Interviewer: What surface does this antibody Fv cover?

Designer: A helix, neighbouring strands and loops on the bacterial phosphocarrier protein HPr. All structures and binding outcomes here are computed, not measured.

Interviewer: The target is: MSENLKITLPVLNRLGLHARAAAKIAALAQQYQADIILEKDGVKADARSILDILCLGCSQGSEVHLRAQGPEAFQAVEALSDLFHHYFGEPQCRP

The starting antibody is: VH: QVQLQQSGTELVMPGASVKMSCKASGYNVIYITIHWVKQRPGQGLEWIGSIIFLYGKVSHNEKFKGKATLTVDESSSTAYMQLSSLTSEDSAVYFCSRSEMFTRIMDYWGQGTSVTVSS VL: DIVLTQSPAILSVSPGERVSFSCRASQNIDGHLHWYQQRTNESPRLIIKYAFLPASGIPSRFSGSGSGTDFTLSINSVESEDIADYYCQQGYTSPVTFGGGTKLELK

Folding the sequences together gives this model.
């Protein structure tokens, strides 16, 4: 019984999906029994692959489409959503 | 594209109950949250609560606990709100709006249901 | 509950002027502050999300800024179609709360 979830996630952190953010996404995705694909502007990335994520070219303000399938898809989407919405744990810029 | 169609205007007696609907259509509605928002004439917006279609999980503003009951019917993609023990304070326009799962950003809104509690 | 205080209550401007709306949160909400436009007899419409991101289809004259407790919505050149009430909303904690609104009107 695989869930097939689709959600849009904002890239809110100032530096975008740079190496540290990509590593956090990949590490989190590896904890769940779910196949997770990130997509931006037609470019797809395996969420377990840091290099794939970096190749998305996501800067601050980008929107990433996430598709997850598998027995833990809901939990994976919840965890990834939390990570994105909390700026990947990065300090927020103030003007 | 997600659309939210709300039920029509209600004129009701004090002390009665009213049940209004919000039909969602479009993409995969099962993974959305429906929010209910009250707006009295000349006043701002007040969040009543929300419900997720998939699990029927409800979050209430404590102010409306006991007043508003939120339910969903997944098979018809319809969310419902029932208001009980109506008073003049309940006369308002009630909006449904949607957010994606795990967010509280109301990106699509229904047209509103006007409820008038007669004196 | 997080209180959002919008000021001023009314903004009166001429077409083409720049206008700014203020929203202050009673506690830190990071960037989880969203802005809505509501024209007379219409439903609210999302215009800015996460303090600074325009919603789909929103004209470029709308922009947002701020984080923490102080947030600003700006229209860099007001048009007649922008006459509406503007509300800020936080989604940082439950319950969701809205500001009291700022009415934009033409002089």
């Amino acid at each position: 019984m695989s869930e097939n979830l689709k959600i849009t996630l904002p890239v809110l952190n100032r530096l975008g999906l740079h190496a540290r953010a990509a590593a956090k996404i990949a590490a989190l995705a590896q904890q769940y029994q779910a196949d997770i694909i990130l997509e931006k502007d037609g470019v797809k990335a395996d969420a377990r692959s840091i290099l794939d994520i970096l190749c998305l070219g996501c800067s601050q303000g980008s929107e990433v489409h996430l598709r997850a399938q598998g027995p833990e898809a809901f939990q994976a989407v919840e965890a990834l959503s939390d990570l994105f919405h909390h700026y990947f744990g990065e300090p927020q810029c103030r003007p | 594209q997600v659309q939210l169609q709300q039920s029509g205007t209600e004129l009701v007696m004090p002390g009665a109950s009213v049940k209004m609907s919000c039909k969602a259509s479009g993409y995969n509605v099962i993974y959305i949250t429906i929010h209910w928002v009250k707006q009295r004439p000349g006043q701002g917006l007040e969040w009543i609560g929300s419900i997720i279609f998939l699990y029927g999980k409800v979050s209430h503003n404590e102010k409306f606990k006991g007043k508003a009951t939120l339910t969903v019917d997944e098979s018809s993609s319809t969310a419902y709100m029932q208001l009980s023990s109506l008073t003049s304070e309940d006369s308002a326009v009630y909006f449904c709006s949607r957010s994606e799962m795990f967010t509280r950003i109301m990106d699509y809104w229904g047209q509103g249901t006007s409820v008038t509690v007669s004196s | 509950d997080i209180v959002l205080t919008q000021s001023p209550a009314i903004l009166s401007v001429s077409p083409g002027e720049r206008v700014s709306f203020s929203c202050r949160a009673s506690q830190n909400i990071d960037g989880h502050l969203h802005w809505y436009q509501q024209r007379t007899n219409e439903s609210p419409r999302l215009i800015i999300k996460y303090a600074f991101l325009p919603a789909s289809g929103i004209p470029s004259r709308f922009s947002g800024s701020g984080s923490g407790t102080d947030f600003t919505l700006s229209i860099n050149s007001v048009e007649s179609e922008d006459i509406a009430d503007y509300y800020c909303q936080q989604g940082y904690t439950s319950p969701v709360t809205f500001g009291g609104g700022t009415k934009l009107e033409l002089k």

Designer: Numbering runs sequentially along each chain. Antibody residues carry VH or VL; the rest are HPr's.

Interviewer: Take lysine in place of VH Tyr31, phenylalanine in place of VH Leu54 and threonine in place of VL His32. The originals touch Leu5, Phe74 and His85, respectively. Keep or drop?

Designer: Drop it; predicted binding suffers badly. No reliable complex emerges, so I can't single out a swap.

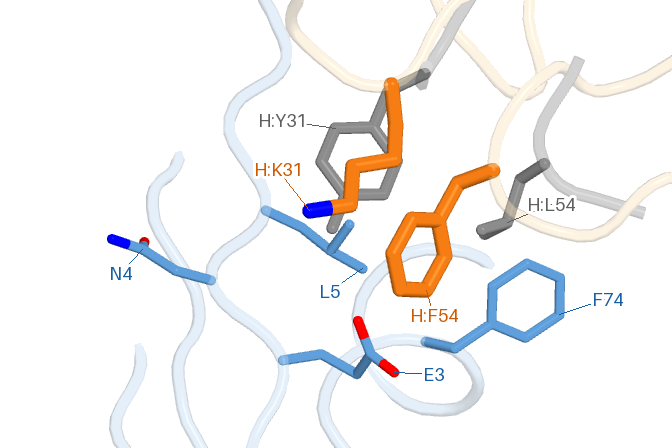
Lysine at VH 31 and phenylalanine at VH 54 near Leu5 and Phe74, with old side chains gray, new ones orange and target residues blue. Only one of the repeated predictions is pictured each time, with dashes for its possible hydrogen bonds; the text goes by what most predictions agree on, which may be fewer bonds.

Interviewer: Would skipping methionine in place of VL Phe52, which rests against Leu12 and Gln60, mean missing a better binder?

Designer: No, predicted binding declines. Methionine keeps only Gln60, suggesting the ring's hydrophobic contact with Leu12 matters.

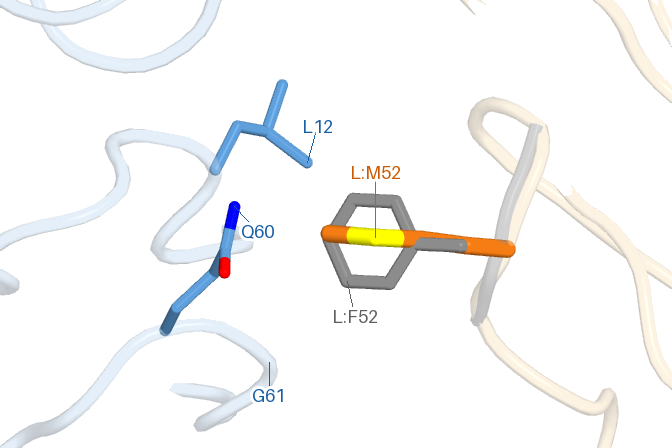
Methionine at VL 52, with Leu12 and Gln60.

Interviewer: VH Glu100 touches Ile7 and hydrogen-bonds to Thr8's backbone, VH Met101 touches Phe74, and VH Phe102 covers Phe74, Val77, Glu78 and Ser81. How do leucine, phenylalanine and leucine fare in their respective places?

Designer: Far worse in the prediction, with no dependable binding mode. Reshaping three adjacent residues may spoil this loop's fit between strand and helix.

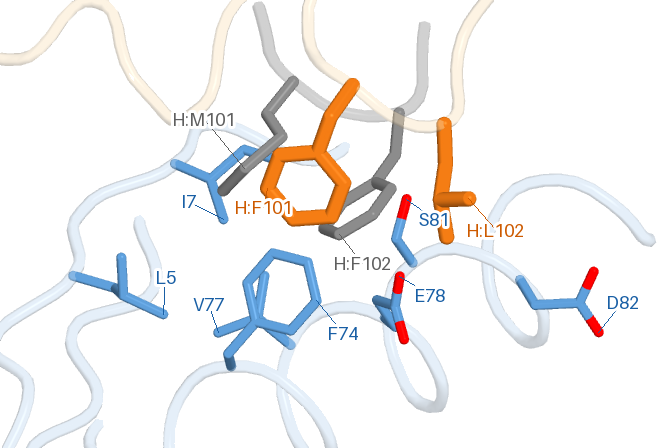
Phenylalanine at VH 101 and leucine at VH 102, with Phe74 and Val77.

Interviewer: Any penalty from valine in place of VH Phe102, on that helix, and aspartate in place of VL His32, which hydrogen-bonds to His85's backbone?

Designer: Yes, a large predicted penalty, and the antibody's placement becomes uncertain. Both replacements are smaller and may fall short of the helix.

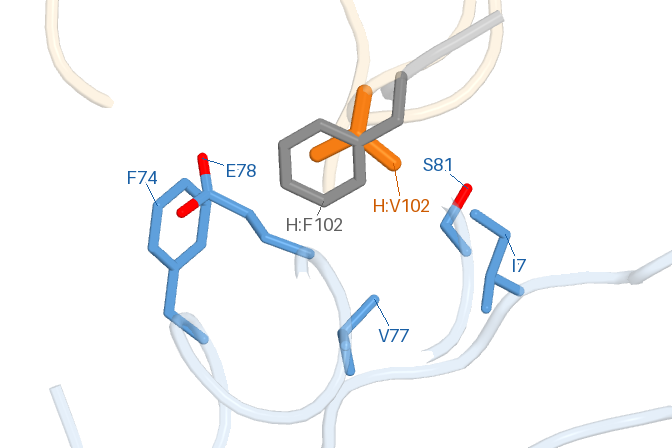
Valine at VH 102, with Phe74, Val77, Glu78 and Ser81.

Interviewer: Consider leucine in place of VH Met101, on Phe74, and serine in place of VL Gly31, whose backbone hydrogen-bonds to Tyr87. Would they destabilise the complex?

Designer: No, predicted stability stays about the same. Serine adds a hydrogen bond to Tyr87, while leucine only grazes Leu5, Ile7 and Phe74. Gain and loss may cancel. The parent sequence, our best so far, stays unchanged.

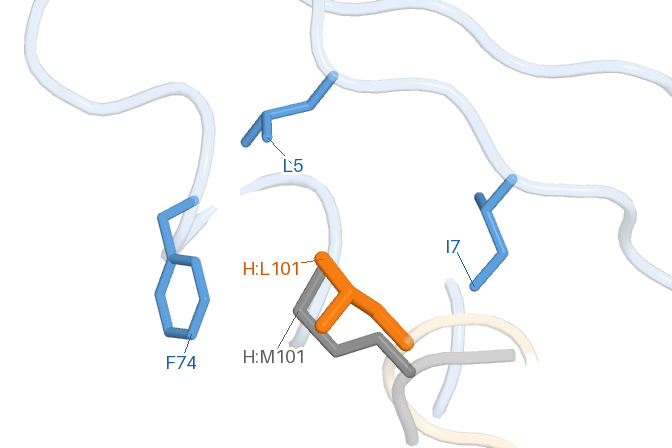
Leucine at VH 101, with Leu5, Ile7 and Phe74.

Interviewer: Would you keep tryptophan in place of VH Met101, on Phe74, with histidine in place of VL Phe52, on Leu12 and Gln60?

Designer: No; modelled binding suffers greatly, with no convincing arrangement. Tryptophan may be too bulky, or histidine too polar for Leu12.

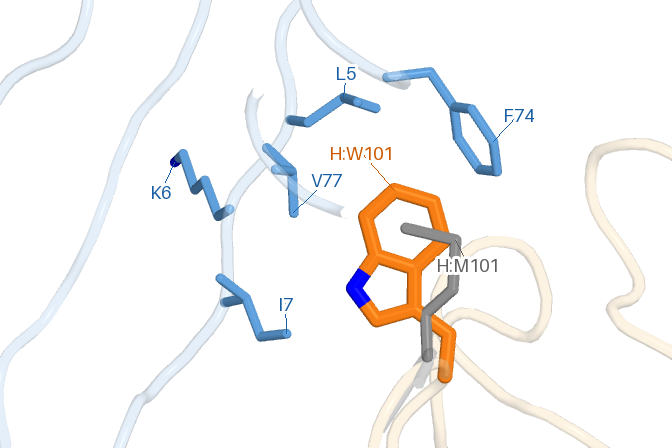
Tryptophan at VH 101, with Leu5, Ile7 and Phe74.

Interviewer: Next, glycine in place of VH Tyr31, threonine in place of VL Gly31 and aspartate in place of VL Phe52. The originals contact Leu5, Tyr87, and Leu12 plus Gln60, respectively. Would I miss anything by dropping this variant?

Designer: No, predicted binding declines. Threonine adds a bond to Tyr87, but glycine merely brushes Lys6, aspartate finds no lasting partner, and VH Leu54 leaves Phe74. Lost hydrophobic packing probably outweighs the gains, although VH Ile30 picks up Leu5.

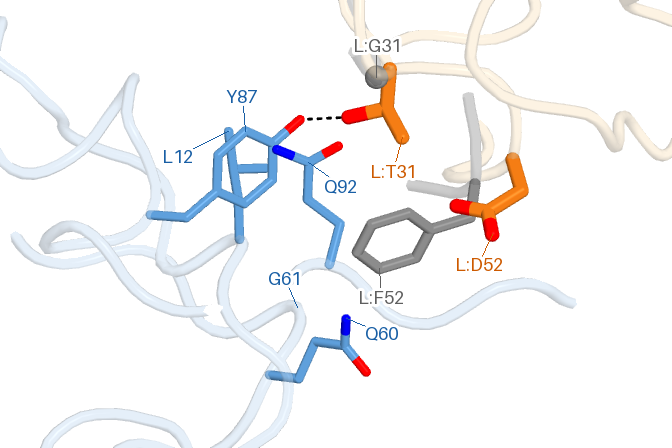
Threonine at VL 31 and aspartate at VL 52, with Tyr87, Leu12 and Gln60.

Interviewer: How does phenylalanine in place of VL Gly31, Tyr87's partner, fare with histidine in place of VL Tyr50? That tyrosine lies against Pro10, Leu12 and His85, hydrogen-bonding to the last.

Designer: Much worse, by prediction, leaving no trustworthy structure. Histidine may not span the tyrosine's contacts, or phenylalanine may crowd its loop.

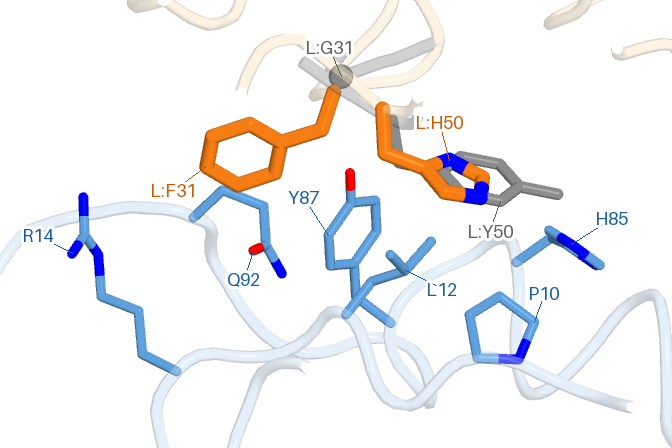
Histidine at VL 50 and phenylalanine at VL 31, with Pro10, His85 and Tyr87.

Interviewer: Any penalty from lysine in place of VH Ile30, tyrosine in place of VH Leu54 and leucine in place of VH Arg104? Only VH Leu54 has a steady contact, with Phe74.

Designer: None; it's a predicted bonus, and this becomes the parent sequence. Lysine forms a salt bridge with Glu3, while tyrosine hydrogen-bonds to Glu3 and retains Phe74. The new leucine has no steady partner. Engaging that acid plausibly helps, though no swap is isolated.

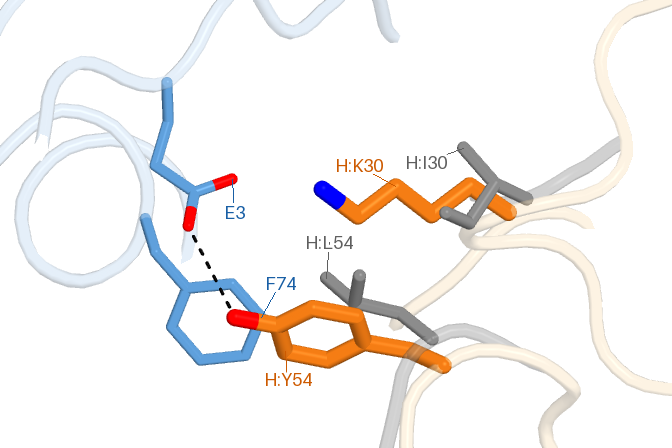
Lysine at VH 30 and tyrosine at VH 54, with Glu3 and Phe74.

Interviewer: Would isoleucine in place of VH Met101, which now rests on Leu5, destabilise the complex?

Designer: No, it's predicted to stabilise it, and the swap carries forward. Isoleucine sits against Phe74, and VL Asp30 gains contact with Tyr87. Its stiffer, beta-branched shape may fit where the earlier leucine only grazes.

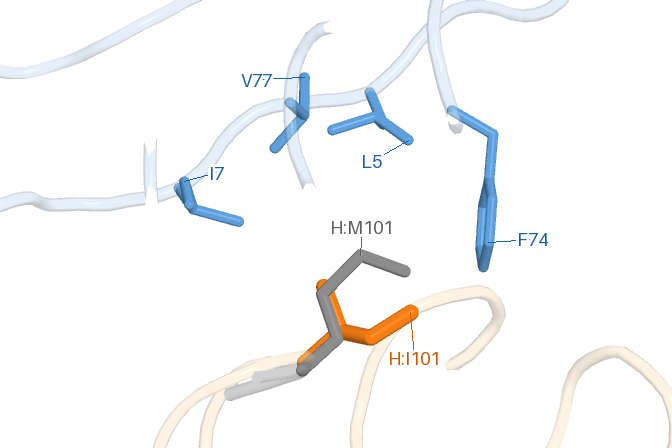
Isoleucine at VH 101, with Leu5 and Phe74.

Interviewer: Keep or drop arginine in place of VH Tyr55, on Phe74, with isoleucine in place of VL Leu53, on Gly61?

Designer: Keep both in the parent sequence; predicted binding improves. Isoleucine reaches Glu63 as well as Gly61, but arginine makes no stable contact and VH Tyr54 loses its Glu3 bond. The contacts don't fully explain the gain.

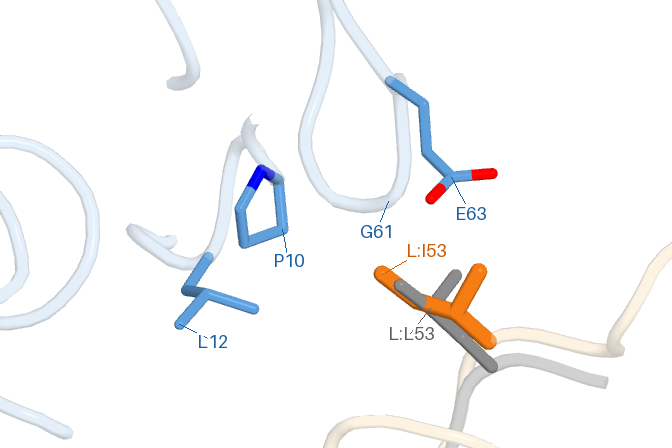
Isoleucine at VL 53, with Gly61 and Glu63.

Interviewer: Now asparagine in place of VH Thr103, which skims Ile7 and His85, and methionine in place of both VL Gly31, bonded to Tyr87, and VL Phe52, now on Leu12, Gln60 and Gly61. Would skipping this forfeit a better binder?

Designer: No, expected binding declines. Asparagine stays peripheral, and VL Met31 adds packing against Leu12 and Tyr87, but VL Met52 again holds only Gln60. Losing the ring probably contributes.

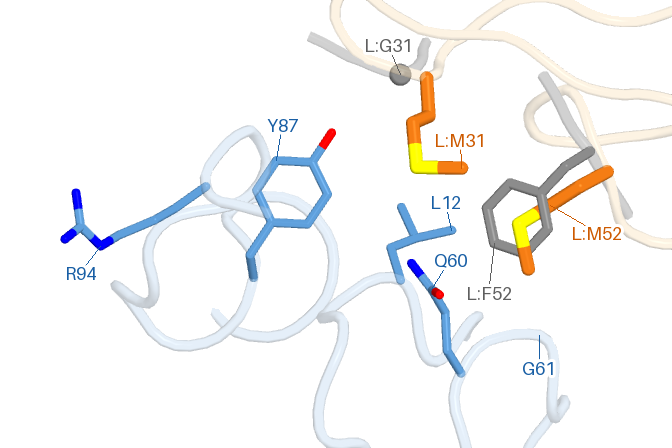
Methionines at VL 31 and 52, with Leu12, Gln60 and Tyr87.

Interviewer: How does arginine in place of VL Gly31 fare, with tyrosine in place of both VL Ala51 and VL Phe52? The alanine has no regular contact; the others have those just described.

Designer: Far worse, computationally. Arginine bonds to Tyr87, but the backbone bond there disappears, as does VL His32's bond to His85. VL Tyr51 stays unengaged and VL Tyr52 only skims its patch. The light-chain loops may be displaced.

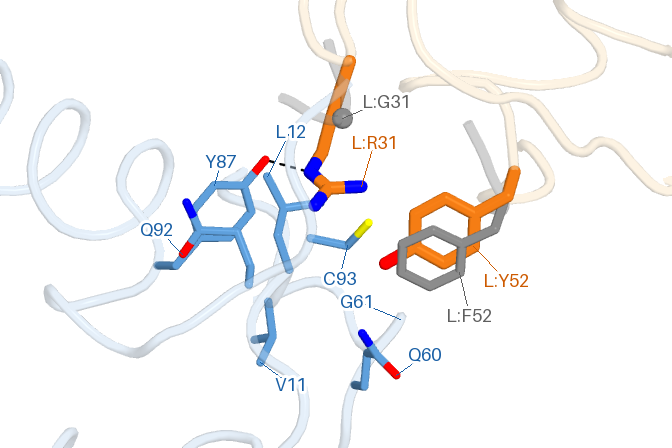
Arginine at VL 31 and tyrosine at VL 52, with Tyr87, Leu12 and Gln60.

Interviewer: Any penalty from valine in place of VH Ile101, on Phe74, and arginine in place of VL Tyr50, on Pro10, Leu12 and His85?

Designer: Yes, a heavy predicted one, with no credible docking. A flexible, charged chain probably replaces that ring poorly, though valine may contribute.

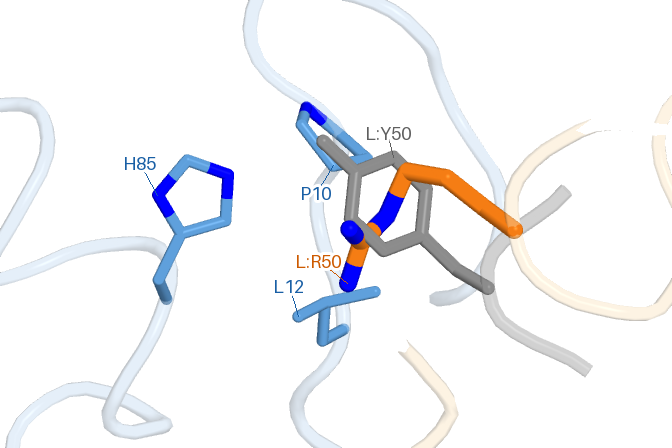
Arginine at VL 50, with Pro10, Leu12 and His85.

Interviewer: Would leucine in place of VH Glu100, on Ile7 and bonded to Thr8, plus valine in place of VL Gly31, bonded to Tyr87, destabilise the complex?

Designer: Yes, severely in the model. Leucine touches Ile7 and Thr8, and valine touches Leu12, Tyr87 and Arg94. But both hydrogen bonds vanish, along with VL His32's to His85. Extra packing apparently cannot replace them.

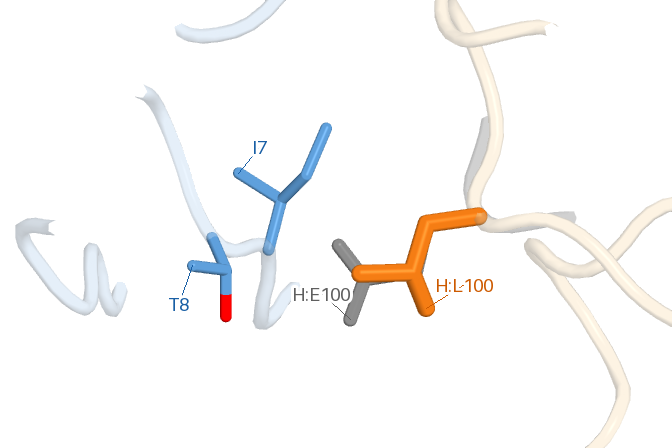
Leucine at VH 100, with Ile7 and Thr8.

Interviewer: Which design is best overall?

Designer: The one with VH Lys30, VH Tyr54, VH Arg55, VH Ile101, VH Leu104 and VL Ile53. Its interface is modelled confidently, and it's predicted to bind far better than the start: VH: QVQLQQSGTELVMPGASVKMSCKASGYNVKYITIHWVKQRPGQGLEWIGSIIFYRGKVSHNEKFKGKATLTVDESSSTAYMQLSSLTSEDSAVYFCSRSEIFTLIMDYWGQGTSVTVSS VL: DIVLTQSPAILSVSPGERVSFSCRASQNIDGHLHWYQQRTNESPRLIIKYAFIPASGIPSRFSGSGSGTDFTLSINSVESEDIADYYCQQGYTSPVTFGGGTKLELK

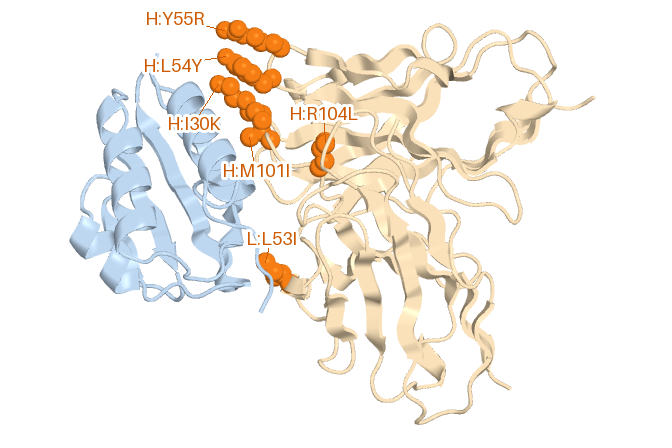
The final complex, with HPr pale blue, the antibody pale orange and changed side chains as orange spheres.

Interviewer: So what does this target want?

Designer: The predictions favor hydrophobic cover around Phe74, from isoleucine at VH 101 and aromatic rings at VH 31, 54 and 102. The Leu12 patch suits VL Tyr50 and VL Phe52, while VH Lys30 and VL Lys49 pair with Glu3 and Glu63.

They also favor keeping the backbone-mediated hydrogen bonds: VH Glu100 to Thr8, VL Gly31 to Tyr87 and VL His32 to His85. Avoid replacing VL Phe52. Bulk at VL 31 or VH 101 and losing the rings at VL 50 or VH 102 also look unfavorable, though that evidence comes only from combined swaps.